# Antibody Fv mutations at the interface with a bacterial CBS domain-containing protein

## The starting interface

The starting design is an antibody Fv that sits with both chains against a bacterial CBS domain-containing protein. All structures and binding outcomes here come from computational prediction rather than measurement.

Target: MLVENVMTPKEKLIVISPMSTVREALKLMKEHKVRSVIVDKNTEDGAYGLLTFKNILQSIVAEDGDIDLLNVYDIATTPAFSVSAKLDVKYAAKMMVQNSIKRLLVIDNNELYGILTMTDIIGILMDSVE

Starting Fv: VH: QVQLQQSDAELVKPGASVKISCKASGYRTTRYFIHWVKQKPEQGLEWIGYIIPANGLKKYNEKFKGKATLTADKSSSTAYMQLNSLTSEDSAVYFCKMSPYYYWGQGTTLTVSS VL: DIVMTQSQKFMSTSLGNRVSVTCKASQNIYFFLAWFQQKPGQSPKTLIYSADERFSGVPDRFTGSGSGTDFTLTINNVQSEDLAEYFCQQYLGYSGTFGGGTKLEIK

This is the structural model for those sequences.
Amino acid sequence: MLVENVMTPKEKLIVISPMSTVREALKLMKEHKVRSVIVDKNTEDGAYGLLTFKNILQSIVAEDGDIDLLNVYDIATTPAFSVSAKLDVKYAAKMMVQNSIKRLLVIDNNELYGILTMTDIIGILMDSVE
Amino acid sequence: QVQLQQSDAELVKPGASVKISCKASGYRTTRYFIHWVKQKPEQGLEWIGYIIPANGLKKYNEKFKGKATLTADKSSSTAYMQLNSLTSEDSAVYFCKMSPYYYWGQGTTLTVSS
Amino acid sequence: DIVMTQSQKFMSTSLGNRVSVTCKASQNIYFFLAWFQQKPGQSPKTLIYSADERFSGVPDRFTGSGSGTDFTLTINNVQSEDLAEYFCQQYLGYSGTFGGGTKLEIK
């Protein structure tokens, strides 16, 4: 089973500019009821990032960051962990476990194809149980 | 009271290069993006690119790659844009601005004349 | 690139009237839209960000509305100092593209 068969495709993803404020990111996450957003490349040869509730919790709540003065670039994980769309899901799951991460971007040839979550993989396992 | 102060107007000959500066001042001491924007009368506004002075990361509009070079000096809070191989098409007012919606510099008029 | 279109290049109105400037995006930009005012011979000034949030010091007669692809800047009770060009900019994408602008004239 390949990552591309399990992933959330890019057409369903929210990609924001690294220049967005943290307040704007929070507003978007609230309105669309998502716990993460993809951060667009900051240069043509750059990498996609990932902004999660964990980033926000650490930088804003734990470290008293100002959501109007900090940009997404300041707190997002860049580069985000990624895998190929053609990778077997088994190896993506191993990568998630080994690196203690819940989300992988799906990227081939520096193009975004989707996101693979631990929930996506577990959902397939759960569906296989009678 | 954040201010973006740009360097003075330039009159230059075709083929030359020019370096325009944009100095940030005020209470803000955090990271920010400095954007550069070109404005010709009748042609509207064009985004040239941005630079993050804190770490030197930058992004260019493809149209301006090779024409513009963005640099910054973090210690002086100054961003620079160098325009190369100038032609009459480069005559415009150039603005710096901080992040997509905050503050604009006063503009630097560039005139390229033979 | 995300194309921003302001279909009206020129608008005329009278003092005290209400005028609406429109901006359309070529794709969903959610609320990542700013409005700027540029008076003759001056640098632009920020009026609205996040589609509907007034920037500090902007009079409440300026209001922004819309989301997705269709956005409106409304100027209520137009004053003589509102003679300017108004333009939108999307900032969802890294390029930050601008609309072509709308010049407001006062009869």

Numbering is sequential along each chain. Heavy-chain CDR-H1 and CDR-H2 gather around target Met19 and Tyr73. Light-chain aromatic residues cover target Ile14, Ile16 and Leu28, while light-chain Ser50 and Tyr91 hydrogen-bond to target Glu24.

## Polar contacts at target Glu24, Lys27 and Tyr73

Light-chain Tyr91Phe and Leu92Ser together are predicted to weaken binding relative to the starting design, which remains the template, the best design so far. Phenylalanine lacks the hydroxyl that Tyr91 offers target Glu24, and serine has little of the nonpolar surface that Leu92 lays against target Ile16. Either loss could matter, but the variant cannot be placed reliably on the target.

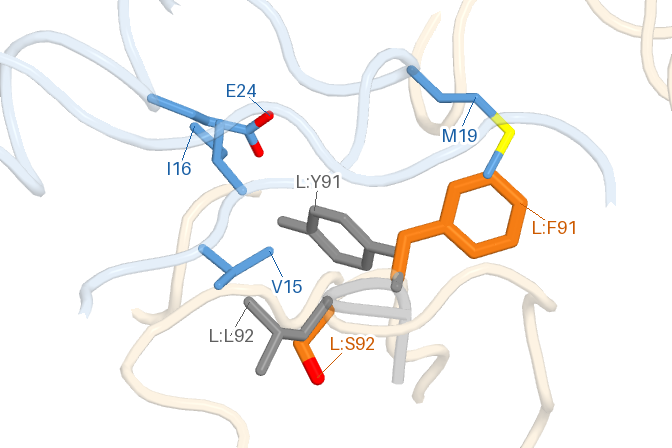
Light-chain Tyr91Phe and Leu92Ser, with old side chains in gray, new ones in orange, and target Val15, Ile16, Met19 and Glu24 in blue. These views use one predicted model apiece and draw its polar contacts as dashes; the text follows the consensus of the predictions, so the two can differ.

With heavy-chain Tyr50Lys and light-chain Phe32Val, Tyr49Asp and Asp52Asn, computed binding goes down sharply. In the template, Tyr50 rests on target Met19, Phe32 covers target Ile16 and Leu28, and Asp52 forms a salt bridge with target Lys27. The new pose is uncertain, but removing those rings and that charge, while adding an acid near target Glu24, plausibly disrupts both chains' contacts.

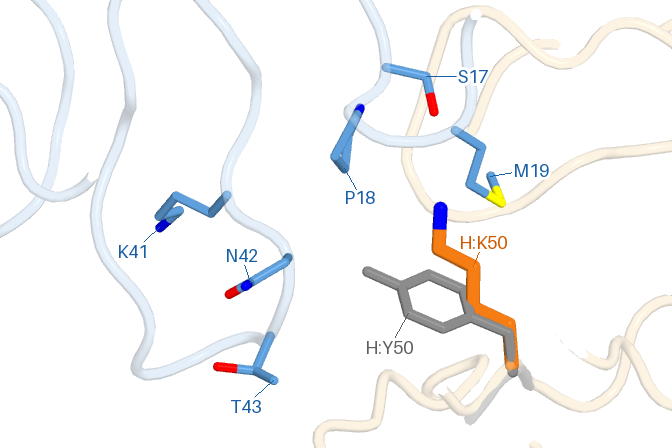
Heavy-chain Tyr50Lys, with the variant overlaid on the template's pose, near target Met19 and Asn42.

Heavy-chain Asn55Asp and Ser99Asn are predicted to be helpful, and both enter the template. Asp55 keeps the hydrogen bond to target Tyr73, and its carboxylate may be a better acceptor than the amide. Asn99 grazes target Asn71, where serine had no stable contact. Their contributions cannot be separated.

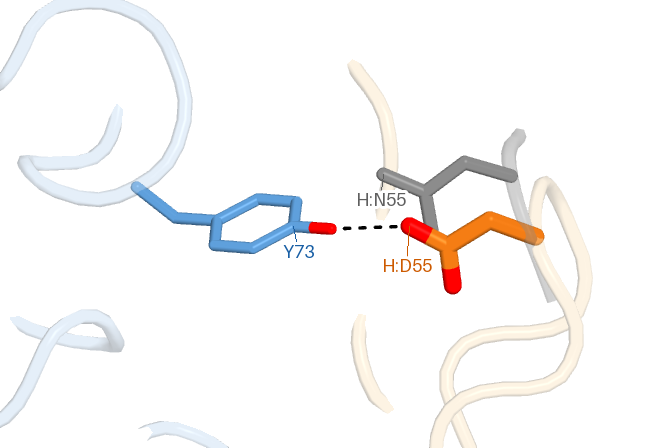
Heavy-chain Asn55Asp beside target Tyr73.

## The target's Leu69 loop and the aromatic contacts

Heavy-chain Thr29Tyr and Leu57Ala, combined with light-chain Leu92Phe, are predicted to strengthen binding and are carried forward. Whereas Thr29 only brushes target Leu69, tyrosine lies against Leu69 and Leu70 and hydrogen-bonds to the Asp66 backbone. Heavy-chain Arg28 and Arg31 also gain hydrogen bonds to this target loop. These gains probably outweigh the faint contacts left at Ala57 and Phe92 and the lost salt bridge between heavy-chain Lys65 and target Glu44.

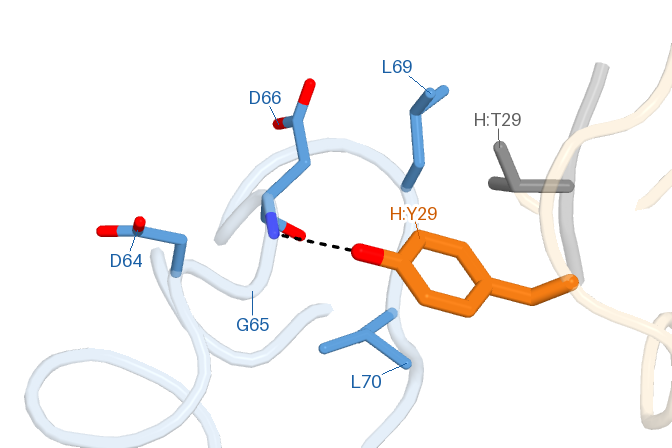
Heavy-chain Thr29Tyr with target Asp66, Leu69 and Leu70.

Combining heavy-chain Tyr29Phe and Tyr102Phe with light-chain Phe32Tyr and Tyr91Val is predicted to be very harmful. The replaced tyrosines hydrogen-bond to the target's Asp66 backbone, Asp68 backbone and Glu24, respectively. The variant removes their hydroxyls and adds one to a ring that contacts target Leu28. Lost hydrogen bonds are a reasonable explanation, although no dependable pose is available to check it.

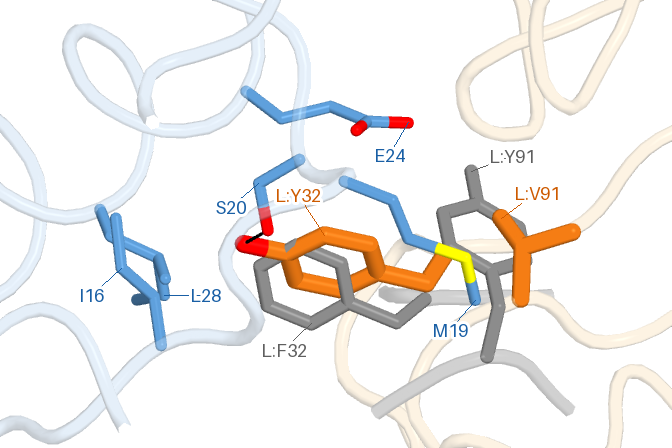
Light-chain Phe32Tyr and Tyr91Val near target Ile16, Glu24 and Leu28.

Heavy-chain Phe33Leu paired with light-chain Tyr91Phe sends computed binding far down. Phe33 fits among target Pro18, Met19, Asn71 and Tyr73, a site that leucine may fill less well than a flat ring. The hydroxyl directed at target Glu24 is also missing again, and the binding geometry is unresolved.

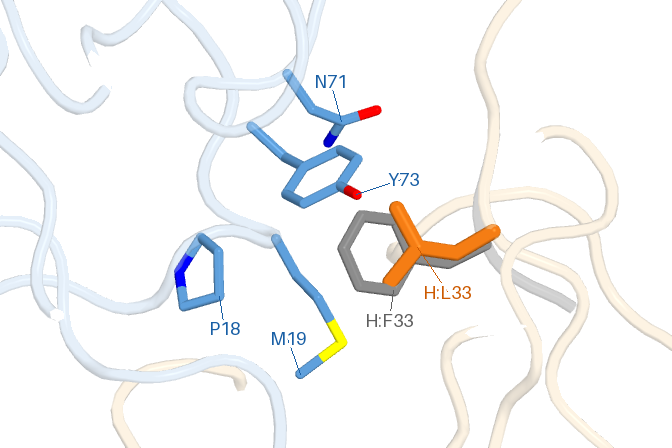
Heavy-chain Phe33Leu among target Pro18, Met19, Asn71 and Tyr73.

## The target's Ser17 loop and adjoining helix

With light-chain Tyr94Thr alone, computed binding goes up, and the variant becomes the template. Tyrosine only skims target Ser17, Met19, Asp40 and Lys41, whereas threonine settles against Ser17 and Pro18. The short, branched side chain appears to fit this loop better. Elsewhere, heavy-chain Arg28 meets target Leu69 and the heavy-chain Lys65 salt bridge returns, so the benefit may be partly indirect.

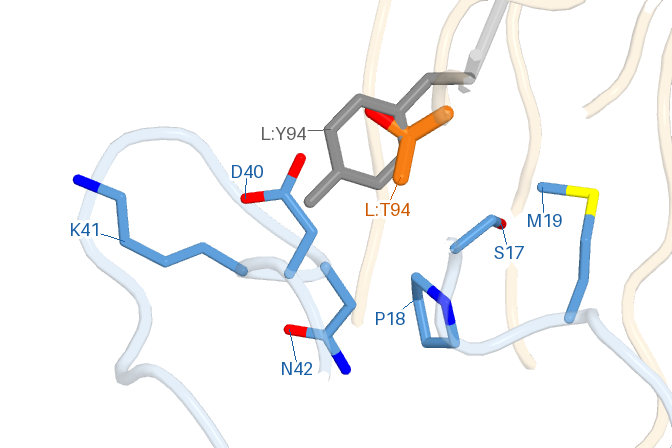
Light-chain Tyr94Thr beside target Ser17, Pro18, Met19 and Asp40.

Heavy-chain Tyr102Lys and light-chain Phe31Arg are predicted to weaken binding greatly. Phe31 lies along target Glu24, Lys27 and Leu28, and arginine trades that packing for a positive charge close to Lys27. Lys102 gains hydrogen bonds to the target backbone at Asp68 and Leu69, but these apparently cannot offset the lost packing and likely repulsion.

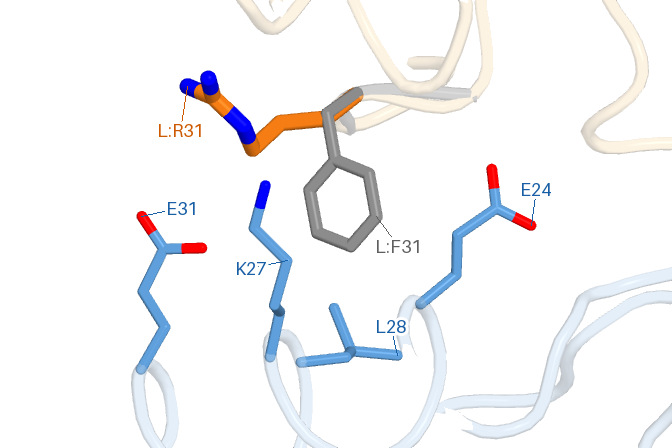
Light-chain Phe31Arg facing target Glu24, Lys27, Leu28 and Glu31.

## The surface around target Met19, Tyr73 and Asp74

Heavy-chain Arg31Lys with light-chain Phe55His leaves computed binding about level, and the template stays. Like arginine, Lys31 contacts target Tyr73 and Asp74 and hydrogen-bonds through its backbone to Asn71. Light-chain position 55 has no persistent target contact with either side chain.

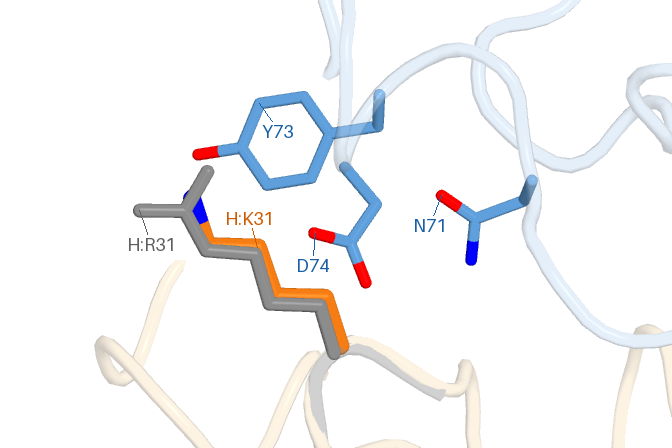
Heavy-chain Arg31Lys with target Asn71, Tyr73 and Asp74.

A variant carrying heavy-chain Arg31Lys and Tyr101Leu plus light-chain Gly96Val is predicted to be harmless, with no clear gain, and is not retained. Lys31 again preserves the existing contacts, and Leu101 takes over the packing against target Leu69. Val96 reaches target Met19, which glycine does not, so an added contact need not improve the whole design.

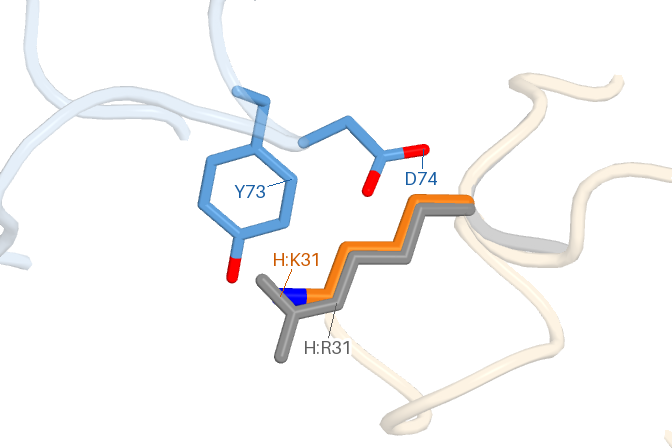
Heavy-chain Arg31Lys against target Tyr73 and Asp74.

When heavy-chain Tyr50Lys accompanies light-chain Phe31Asn and Thr94Ser, computed binding drops steeply. Lys50 loses tyrosine's packing against target Met19 and its hydrogen bond to the Asn42 backbone. Asn31 hardly reaches the target helix, and Ser94, lacking threonine's methyl group, leaves target Ser17 and Pro18. The combined loss of packing probably dominates, despite a new salt bridge from light-chain Glu53 to target Lys27.

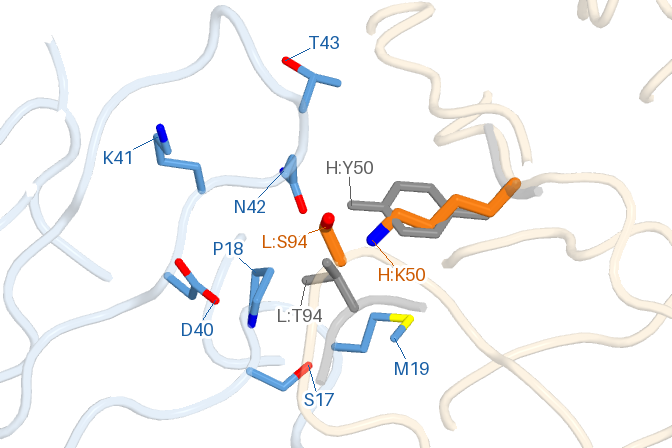
Light-chain Thr94Ser and heavy-chain Tyr50Lys near target Ser17, Pro18, Met19 and Asn42.

Heavy-chain Arg28Lys and Arg31Lys, together with light-chain Gly93Ser and Gly96Val, are predicted to strengthen binding and join the template. Both lysines keep the arginines' contacts, and Ser93 makes only glancing contact with target Ser17 and Met19. Val96 rests on target Met19, and light-chain Phe31 regains a contact with target Glu31. Because Lys31 and Val96 also occur together in a neutral variant, the contacts do not identify the source of the gain.

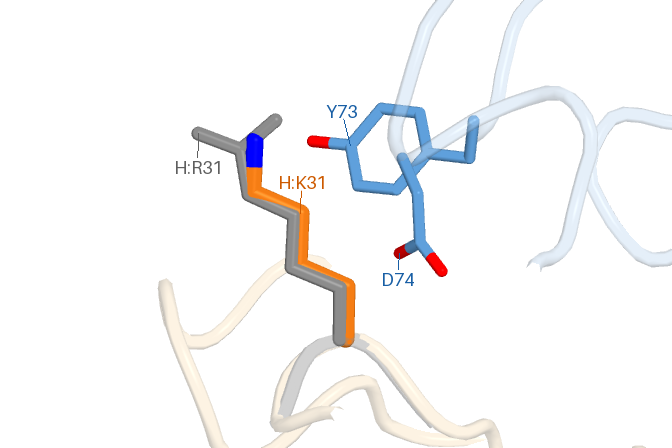
Heavy-chain Arg31Lys next to target Tyr73 and Asp74.

Heavy-chain Tyr29Trp, Phe33Asp and Pro100Ile with light-chain Tyr49Val are predicted to be severely harmful. Trp29 and Ile100 lose their predecessors' hold on the target's Leu69 loop, and Val49 loses an already marginal contact. Asp33 still meets target Met19 and hydrogen-bonds to Tyr73, but gives up the ring's packing against Pro18 and Tyr73. Heavy-chain Lys31 also changes its contacts, suggesting that CDR-H1 shifts.

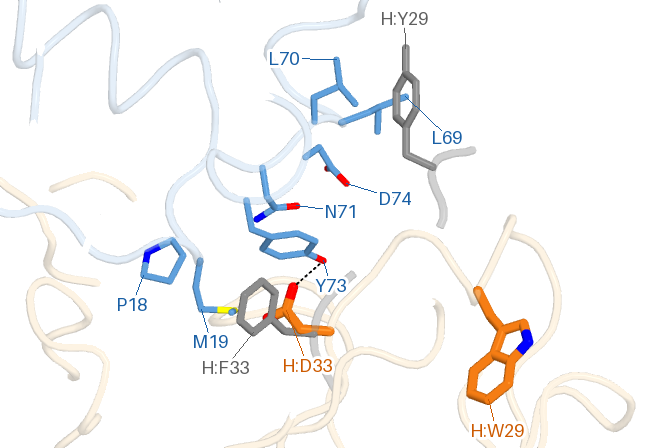
Heavy-chain Phe33Asp and Tyr29Trp with target Met19, Leu69, Leu70 and Tyr73.

For heavy-chain Lys31Arg, Phe33Asn and Pro100Ser, computed binding falls far below that of the template. Arg31 forms a salt bridge with target Asp74, Asn33 hydrogen-bonds to target Tyr73, and Ser100 exchanges packing against target Leu69 for a bond to the Met19 backbone. Meanwhile, heavy-chain His35 loses target Met19 and heavy-chain Asp55 loses target Tyr73. Since earlier templates accommodate Arg31, the polar replacements at positions 33 and 100 are the likelier cause.

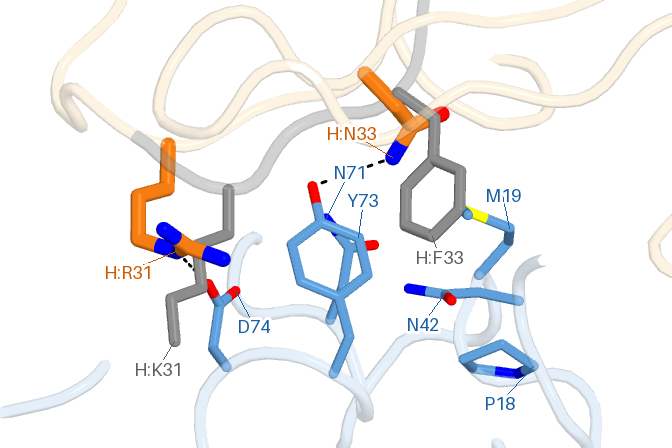
Heavy-chain Phe33Asn and Lys31Arg near target Pro18, Met19, Tyr73 and Asp74.

## The whole interface

The best design carries heavy-chain Arg28Lys, Thr29Tyr, Arg31Lys, Asn55Asp, Leu57Ala and Ser99Asn, with light-chain Leu92Phe, Gly93Ser, Tyr94Thr and Gly96Val. Its interface is modelled confidently, and its predicted binding is far better than at the start.

Final Fv: VH: QVQLQQSDAELVKPGASVKISCKASGYKYTKYFIHWVKQKPEQGLEWIGYIIPADGAKKYNEKFKGKATLTADKSSSTAYMQLNSLTSEDSAVYFCKMNPYYYWGQGTTLTVSS VL: DIVMTQSQKFMSTSLGNRVSVTCKASQNIYFFLAWFQQKPGQSPKTLIYSADERFSGVPDRFTGSGSGTDFTLTINNVQSEDLAEYFCQQYFSTSVTFGGGTKLEIK

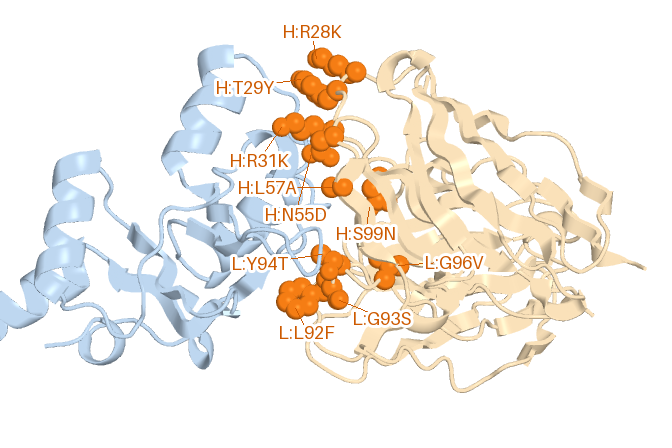
The final complex, with the target in pale blue, the binder in pale orange and side chains that differ from the start as orange spheres.

On the heavy chain, the predictions favor aromatic Phe33 and Tyr50 around target Met19, an acceptor such as Asp55 for target Tyr73, and Tyr29 to provide packing and a hydrogen bond at the target's Leu69 loop. Position 31 accepts lysine or arginine. On the light chain, they favor aromatic residues at positions 30 to 32 over target Leu28, the Ser50 and Tyr91 hydroxyls at target Glu24, acidic Asp52 opposite target Lys27, and compact Thr94 against target Ser17 and Pro18.

They disfavor replacing well-packed rings with smaller or polar side chains, even when new hydrogen bonds form, as well as removing hydrogen-bonded tyrosine hydroxyls or placing positive charge beside target Lys27. Only light-chain Tyr94Thr is tested alone, so the other preferences are inferred from combined mutations and modelled contacts.